Mutating a helical minibinder against an Enterococcus MarR-type protein

The target was an HTH marR-type domain-containing protein from Enterococcus.

Target sequence: MEKALGTFNMAVFAEIFSLMGNILFEEIGLEDLKLTKMEILELVVISSNEGITMSELAQQIGTSKVQISRSISGLEKAGFVVRKTNGVNRRNVNVYLEDAGKQLFVQKKKQVEDRLNAKTAQMAAEDIQQLSQSLTEAVGILRKYDILRTGNQCEKNTPFD

Starting binder, 84 residues: MRMKTFEELLEEAREELDEYEEEVADEKGLDDDTFELLFDAFEAWLSKYKDSDPDDLMIGYFIGKMAYELIVEFLARIKRLARQ

Predicted complex (target, then binder):
Amino acid sequence: MEKALGTFNMAVFAEIFSLMGNILFEEIGLEDLKLTKMEILELVVISSNEGITMSELAQQIGTSKVQISRSISGLEKAGFVVRKTNGVNRRNVNVYLEDAGKQLFVQKKKQVEDRLNAKTAQMAAEDIQQLSQSLTEAVGILRKYDILRTGNQCEKNTPFD
Amino acid sequence: MRMKTFEELLEEAREELDEYEEEVADEKGLDDDTFELLFDAFEAWLSKYKDSDPDDLMIGYFIGKMAYELIVEFLARIKRLARQ
Repeated sequence: MEKALGTFNMAVFAEIFSLMGNILFEEIGLEDLKLTKMEILELVVISSNEGITMSELAQQIGTSKVQISRSISGLEKAGFVVRKTNGVNRRNVNVYLEDAGKQLFVQKKKQVEDRLNAKTAQMAAEDIQQLSQSLTEAVGILRKYDILRTGNQCEKNTPFD
Repeated sequence: MRMKTFEELLEEAREELDEYEEEVADEKGLDDDTFELLFDAFEAWLSKYKDSDPDDLMIGYFIGKMAYELIVEFLARIKRLARQ
């Protein structure tokens, strides 16, 4: 059961968030890059786990070493990743992002941002003013009733201080 | 365990996005309440994937963090343009 006041204002921001997320999902996944969902996931995991081994990557994604080897070979051929043998243990193959892989998501985020900025530049000044006012009023109302706080208490004076 | 849970990802997002907020809040001219609202929206976004395939949850998490930053830029831009 949601609170009507908080749910109304959250729904607007959640809807904006969902629209942005869907735009990013489409930009990353389909048109310019021709990347599969698995390849996107591999890039995401590698970007968060520097030097992850091929075995660890297969385990984290939950797929076979054969499937990981095929998809990583594709990403390597495309210039997004590089595999390096470990100098200490040559059985370990570590995977790193190349510069193109590091820039992939930065470039996609930038493309979405540029598109939004271009659309915003076409908006009438009165619509921008109304949008800004509406967003400010929504935040102000939620703050007035302390709806945005998720903690048990809104108090700052705890007994530990 | 091979994939992070929804709860683990949410905790990591809280830490990363709080750090992002500290870097940009004054520059972007957005208050704490706006950032808290955005984090609640991020949580709602990620919750769509809570019972999904772990692969979808991880991708949703990553996209959600990018979306968070883009929405901050968008809101800051609207605020600046409204002053003109």

The site was mostly helical, with a nonpolar stretch around target Phe13, Phe17 and Met20, another around Leu41 and Val44, and charged residues including Lys37, Lys109, Glu113 and Arg143. The binder met it chiefly through its second and third helices. All structures and binding outcomes here were computed, not measured. Each round mutated the best binder so far, called the baseline.

Round 1. Met3Arg, Trp45Phe, Glu69Phe and Glu73Lys made computed binding go down. On binder helix 2, the smaller ring at 45 kept target Phe17 and Ser18 but lost Gly21. On helix 3, Phe69 gave up a salt bridge to target Lys109, while Lys73 formed one with Glu113. Loop residue 3 shifted from target Gln60 to Ile61 and Gly62. The losses may have outweighed the new charge pair.

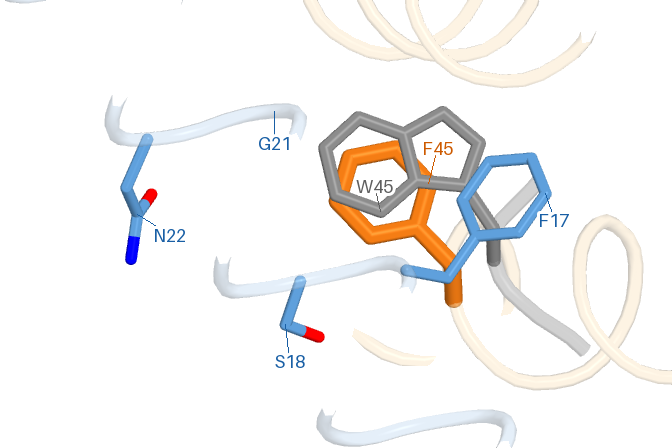
Trp45Phe beside target Phe17, Ser18 and Gly21, with the old side chain gray, the new one orange and target residues blue. Only one of the repeated predictions is pictured each time, with dashes for its possible hydrogen bonds; the text goes by what most predictions agree on, which may be fewer bonds.

Round 2. Ala44Leu, Ile59Tyr, Ile78Asn and Leu81Ala were strongly disfavored by the calculation, which found no reliable bound arrangement. On helix 3, Ile59 had rested against target Phe25, Lys37 and Leu41, Ile78 against Leu131 and Ser132, and Leu81 against Ile128. Tyrosine may have crowded one end while asparagine and alanine stripped nonpolar surface from the other.

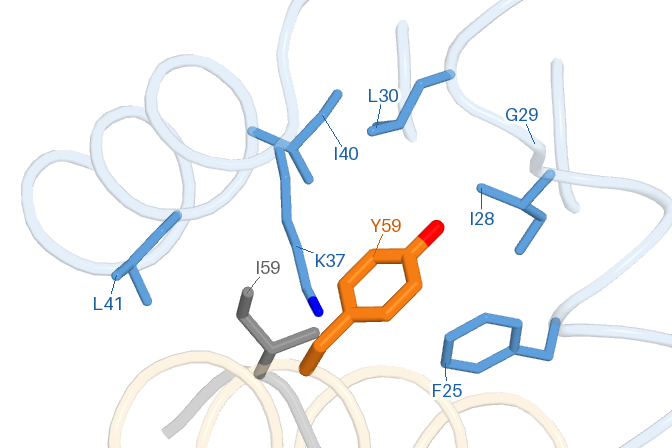
Ile59Tyr near target Phe25, Lys37 and Leu41.

Round 3. With Phe42His, Phe62Ser and Glu73Pro, computed binding fell steeply, and the binder's placement became uncertain. Phe42 had touched target Phe17, and Phe62 had covered target Val44 and Phe105. Polar replacements suit such surfaces poorly, and proline could also have disrupted helix 3.

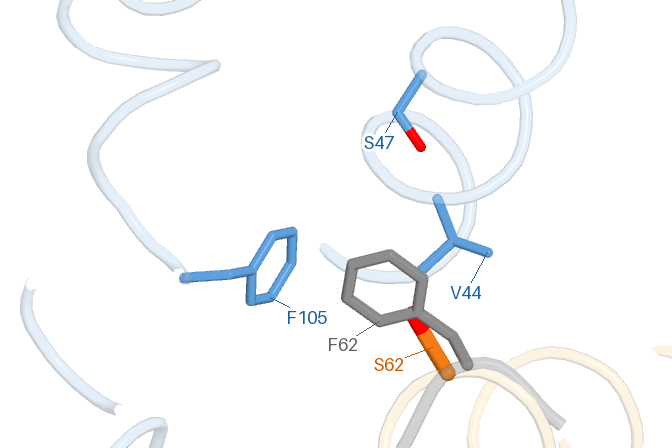
Phe62Ser near target Val44 and Phe105.

Round 4. The binder carrying Leu37Ile, Glu69Gln and Arg77Tyr was predicted to bind more weakly. Ile37, on helix 2, traded target Met10 for Val139 while keeping Phe13, Leu142 and Leu148. Gln69 reduced the salt bridge with target Lys109 to a hydrogen bond, and Tyr77 lost its hydrogen bond to target Asn117. Weaker polar pairing was one plausible cause.

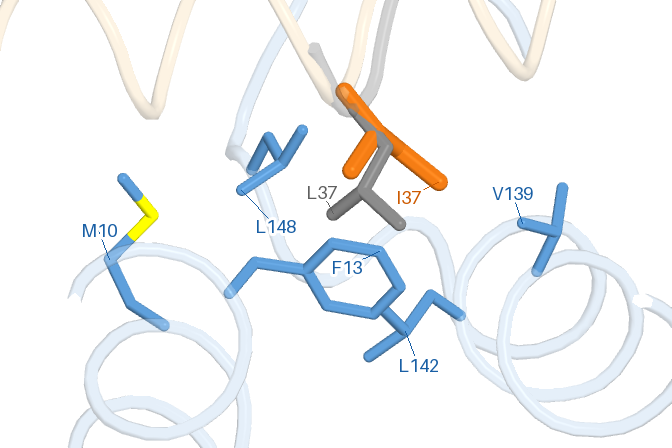
Leu37Ile among target Met10, Phe13, Val139, Leu142 and Leu148.

Round 5. Ala41Pro, Leu75Met, Lys79Glu and Arg83Trp were computed to be unfavorable. Pro41 exchanged target Phe13 for Met10 and Ala14, Met75 settled against Phe13, and neither Glu79 nor Trp83 engaged the target steadily. These contacts did not explain the decline, though proline may have strained helix 2.

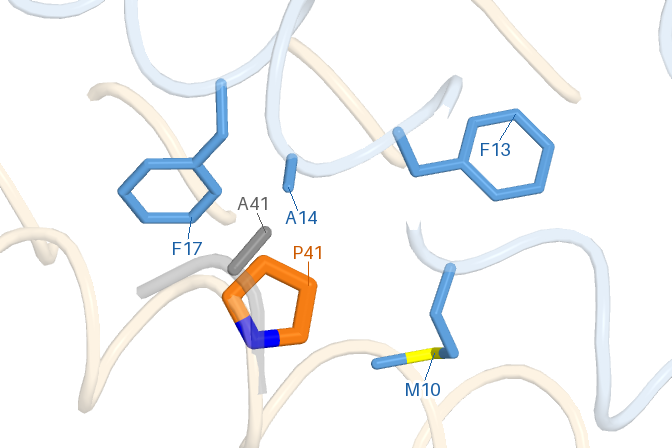
Ala41Pro near target Met10, Phe13, Ala14 and Phe17.

Round 6. Asp33Ala, Phe62Tyr and Ala82Tyr were predicted to destabilize the complex severely, leaving no dependable model of it. Alanine could not keep the salt bridges from Asp33, on helix 2, to target Arg143 and Arg149. Tyrosine added a hydroxyl at 62, by target Val44 and Phe105, and bulk at 82, where alanine had sat against target Gln129. Any of these could have hurt.

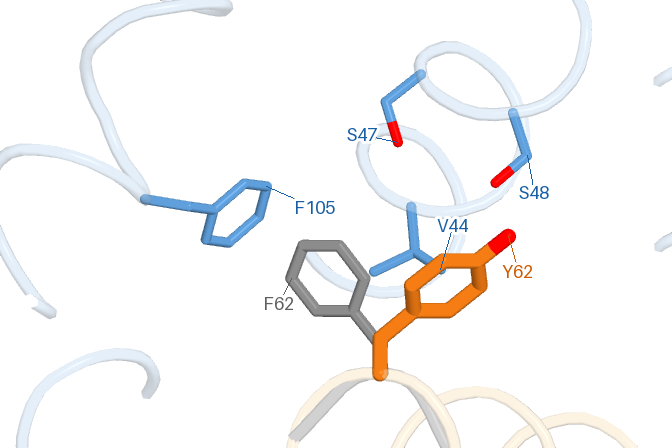
Phe62Tyr, laid onto the baseline's pose, near target Val44, Ser47, Ser48 and Phe105.

Round 7. Computed binding dropped sharply with Leu38Tyr, Asp55Lys and Ala82Val, and no trustworthy pose emerged. Leu38 had only grazed target Phe13 and Phe17. Asp55, early in helix 3, had touched target Leu41, and a lysine there might have been repelled by nearby target Lys37. Valine again enlarged position 82.

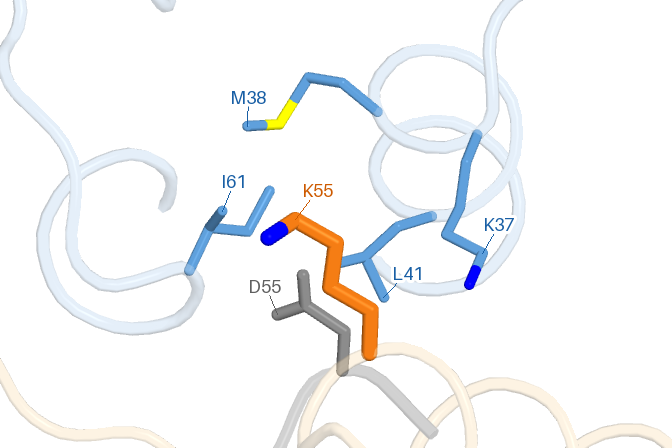
Asp55Lys near target Lys37, Met38 and Leu41.

Round 8. The calculation disfavored Asp55Leu, Met66Ile and Leu81Ile, all on helix 3. Leu55 moved from target Leu41 to Lys37 and Met38, Ile66 touched Leu24 instead of Ile28, and Ile81 kept Ile128. Binder Met58 also lost target Val44, and Phe62 left Phe105 for Leu41 and Val45. Replacing flexible methionine with a branched side chain may have unsettled this packing.

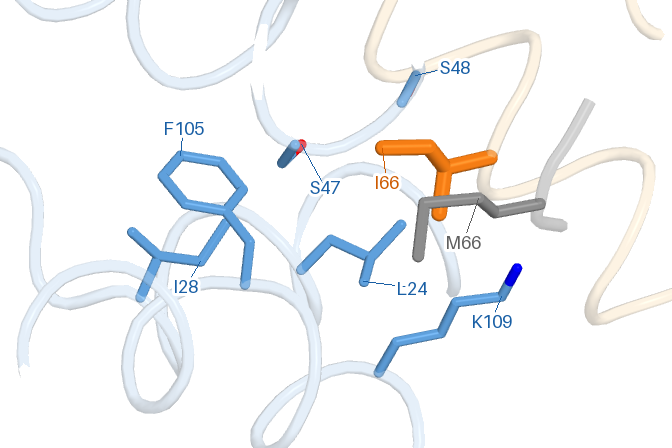
Met66Ile near target Leu24, Ile28, Phe105 and Lys109.

Round 9. Asp33Glu, Phe42Tyr, Asp55Gly and Ile59Lys lowered computed binding. Glu33 lost the salt bridges to target Arg143 and Arg149, while Tyr42 still touched Phe17. Gly55 made a backbone hydrogen bond with target Gln60, but Lys59 brought charge against nonpolar Phe25, Leu41 and Val44, probably a poor match. Binder Asp56 also lost its salt bridge to target Lys37.

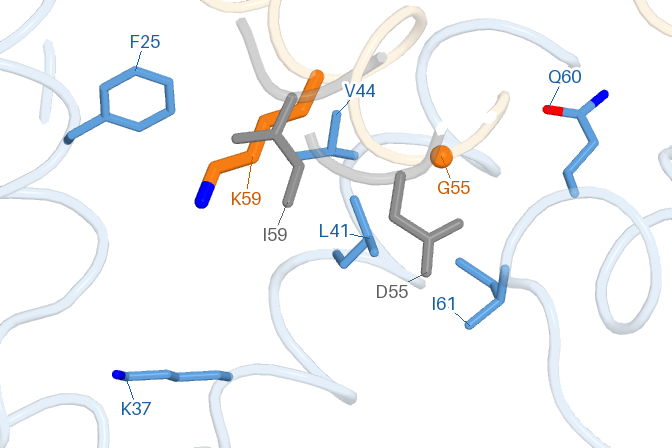
Ile59Lys and Asp55Gly near target Phe25, Lys37, Leu41, Val44 and Gln60.

Round 10. Phe42Pro, Glu73Ser and Leu75Pro were computed to be highly unfavorable, with no convincing placement on the target. Phe42's contact with target Phe17 was at stake, whereas Leu75 had only brushed Phe13 and Leu135. Proline lacks the backbone NH that helices use for hydrogen bonding, so one in each interface helix likely distorted the binder.

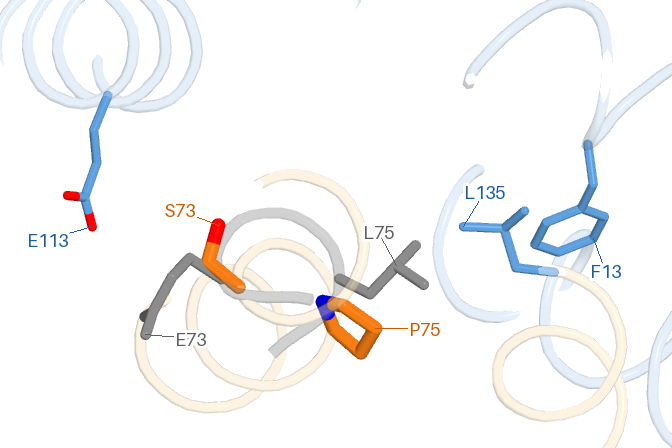
Glu73Ser and Leu75Pro, laid onto the baseline's pose, near target Phe13, Glu113 and Leu135.

Round 11. Arg2His, Leu38Met, Phe62Leu and Ile71Asn gave a binder predicted to bind far more weakly. Leu62 retained target Val44 and Phe105, Met38 gained firmer contact with Phe13, and His2 made no steady contact. Asn71, midway along helix 3, lost target Ile16 and set a polar amide against Phe17 and Met20, while binder Leu70 lost Met20. Burying that amide was a likely cost.

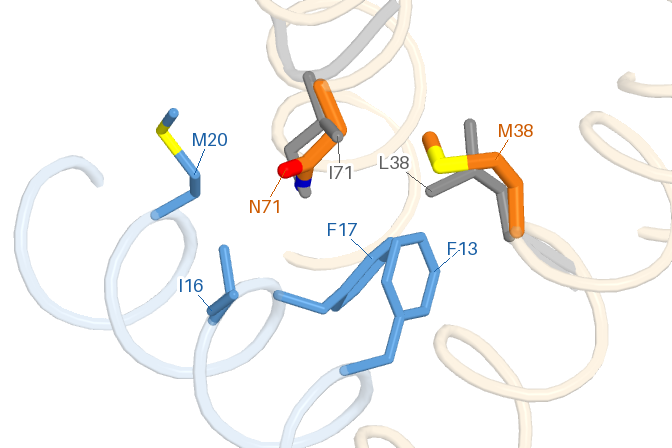
Ile71Asn and Leu38Met near target Phe13, Ile16, Phe17 and Met20.

Round 12. Asp55Ala, Met58Phe and Glu73Lys raised computed binding, and this design became the baseline. Ala55 kept target Leu41 without placing a charge against it. Phe58 lay on target Val44 and Val45, where methionine had touched Leu41 and Val44. Lys73 replaced a like-charge approach to target Glu113 with a salt bridge. All three made chemical sense, but none was isolated, and Glu73Lys had also been part of round 1's decline.

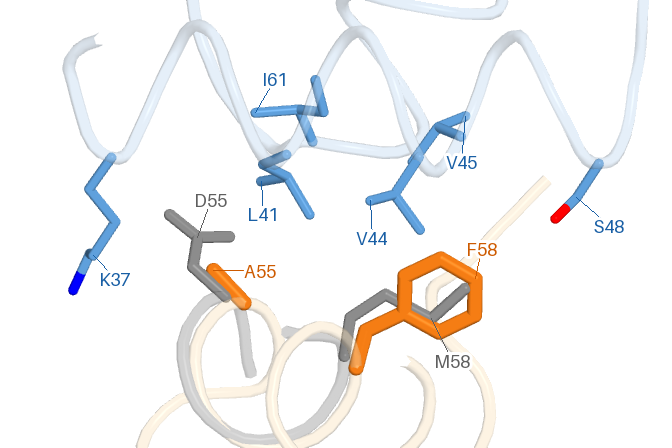
Met58Phe and Asp55Ala near target Leu41, Val44 and Val45.

Round 13. Leu37Asn, Ala67Tyr, Arg77Gln and Ala82Phe sent computed binding far down, and the pose could not be trusted. Asparagine made position 37 polar within the nonpolar cluster around target Phe13 and Leu142. Ala67, on helix 3, had fitted against target Phe17 and Met20, probably leaving little room for tyrosine. Position 82 grew again.

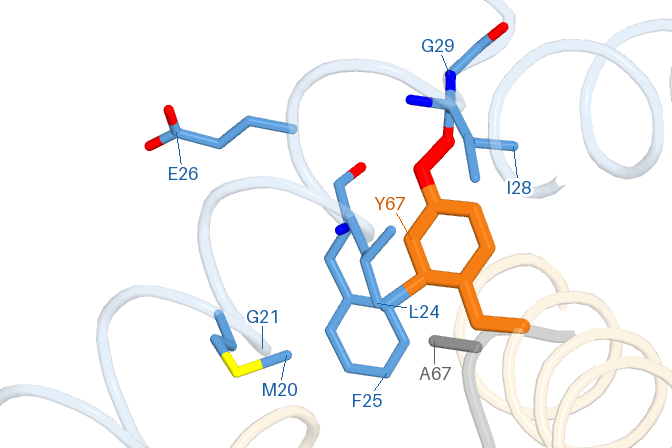
Ala67Tyr near target Met20, Gly21, Leu24 and Phe25.

Round 14. The calculation strongly disfavored Leu37Phe, Phe58Leu, Met66Phe and Ala82Glu, yielding no clear bound pose. Rigid rings may have overfilled the spaces that Leu37 had occupied by target Phe13 and Leu142, and Met66 by target Leu24, Phe105 and Lys109. Leu58 offered less surface for target Val44 and Val45.

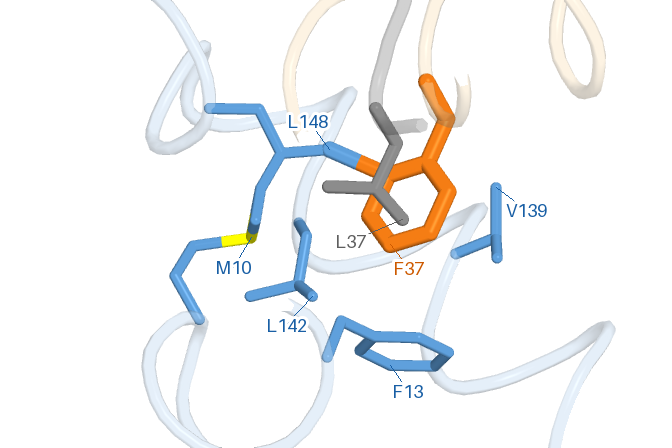
Leu37Phe among target Met10, Phe13, Val139, Leu142 and Leu148.

Round 15. Asp53Ser, Arg77Ala and Ile78Glu were predicted to destabilize the complex greatly, and its arrangement was left unresolved. Loop residue Asp53 had made no steady contact. Alanine removed the side chain that had hydrogen-bonded to target Thr120, and glutamate put charge where Ile78 had met target Leu131 and Ser132, plausibly the larger penalty.

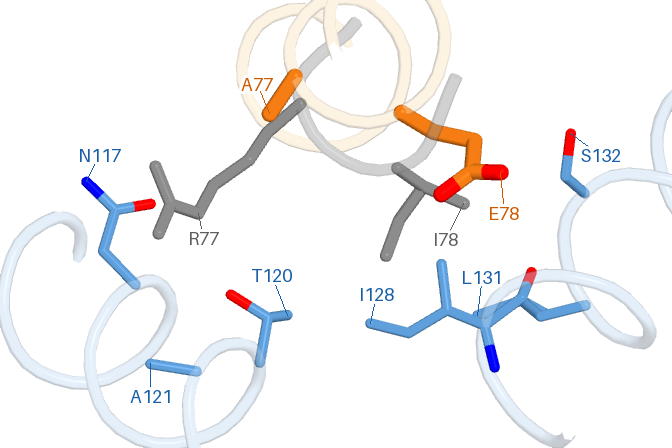
Ile78Glu and Arg77Ala, laid onto the baseline's pose, near target Asn117, Thr120, Leu131 and Ser132.

Round 16. Glu36Ala, Ile63Val, Ile71Val and Arg77Ser left computed binding about the same, so the baseline stayed. Val63 kept target Gly21, Leu24 and Phe25, Val71 kept Ile16, Phe17 and Met20, and Ala36 picked up Leu148. Ser77 scarcely reached target Asn117 and Thr120, suggesting that arginine was dispensable in this combination.

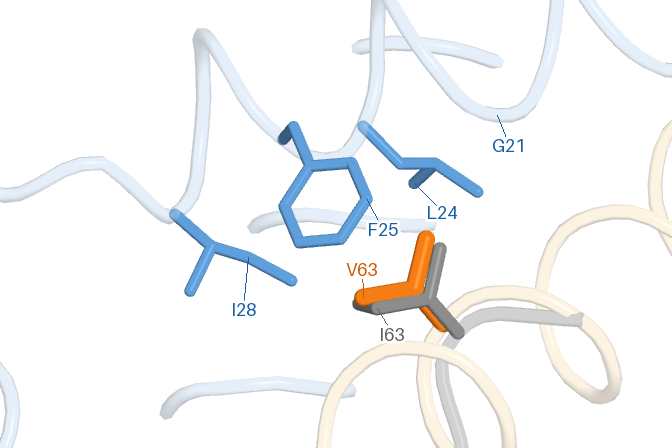
Ile63Val near target Gly21, Leu24 and Phe25.

Round 17. With Asp31Glu, Ile71Leu, Phe74Leu and Leu75Phe, the binder was predicted to bind more tightly and became the baseline. On helix 3, Phe75 pressed against target Phe13 and Leu135, which leucine had only skimmed. Leu71 kept target Phe17 and Met20 but lost Ile16, and Leu74 loosened from Thr120. Binder Ile78 gained target Leu135, and Leu81 gained Thr120. This repacking may have outweighed loop residue 31 losing its salt bridge to target Arg143.

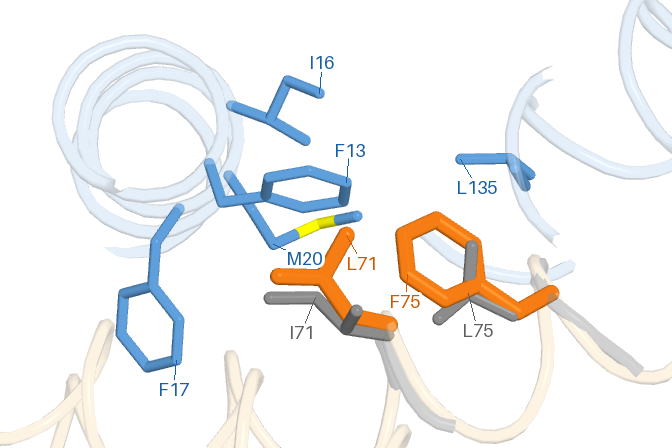
Ile71Leu and Leu75Phe near target Phe13, Phe17, Met20 and Leu135.

The best design combined the mutations of rounds 12 and 17. It had a confidently modelled interface and was predicted to bind far more tightly than the start.

Final binder: MRMKTFEELLEEAREELDEYEEEVADEKGLEDDTFELLFDAFEAWLSKYKDSDPADLFIGYFIGKMAYELLVKLFARIKRLARQ

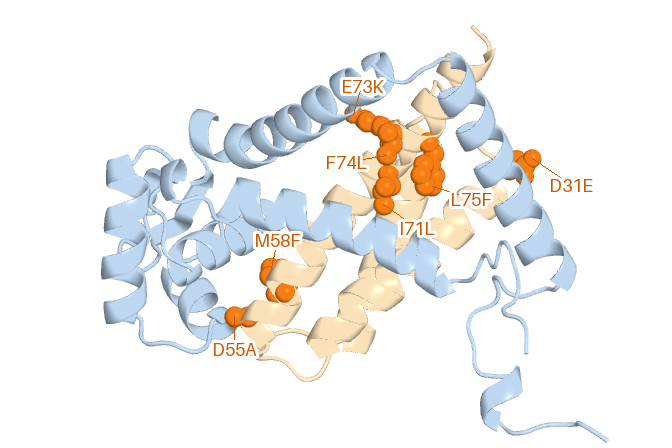
The final complex, with the target pale blue, the binder pale orange and side chains that differ from the start as orange spheres.

Because mutations always came in groups, preferences at single positions were inferences. The predictions favored a broad nonpolar face on two intact helices. Binder Leu37 and Phe75 covered target Phe13 and its neighbors, while Phe42, Trp45, a small Ala67 and an aliphatic residue at 71 gathered around target Phe17. Binder Ala55, Phe58, Ile59, Phe62 and Met66 served the surface formed by target Phe25, Leu41, Val44 and Phe105, and Ile78 and Leu81 met target Ile128, Leu131 and Leu135. Favored designs also matched charges, pairing binder Asp33 with target Arg143, Glu69 with Lys109, and Lys73 with Glu113.

The calculation disfavored designs with prolines in these helices, polar or charged residues at binder positions 37, 59, 62, 71 or 78, bulky rings at 37, 66 or 67, or anything larger than alanine at 82.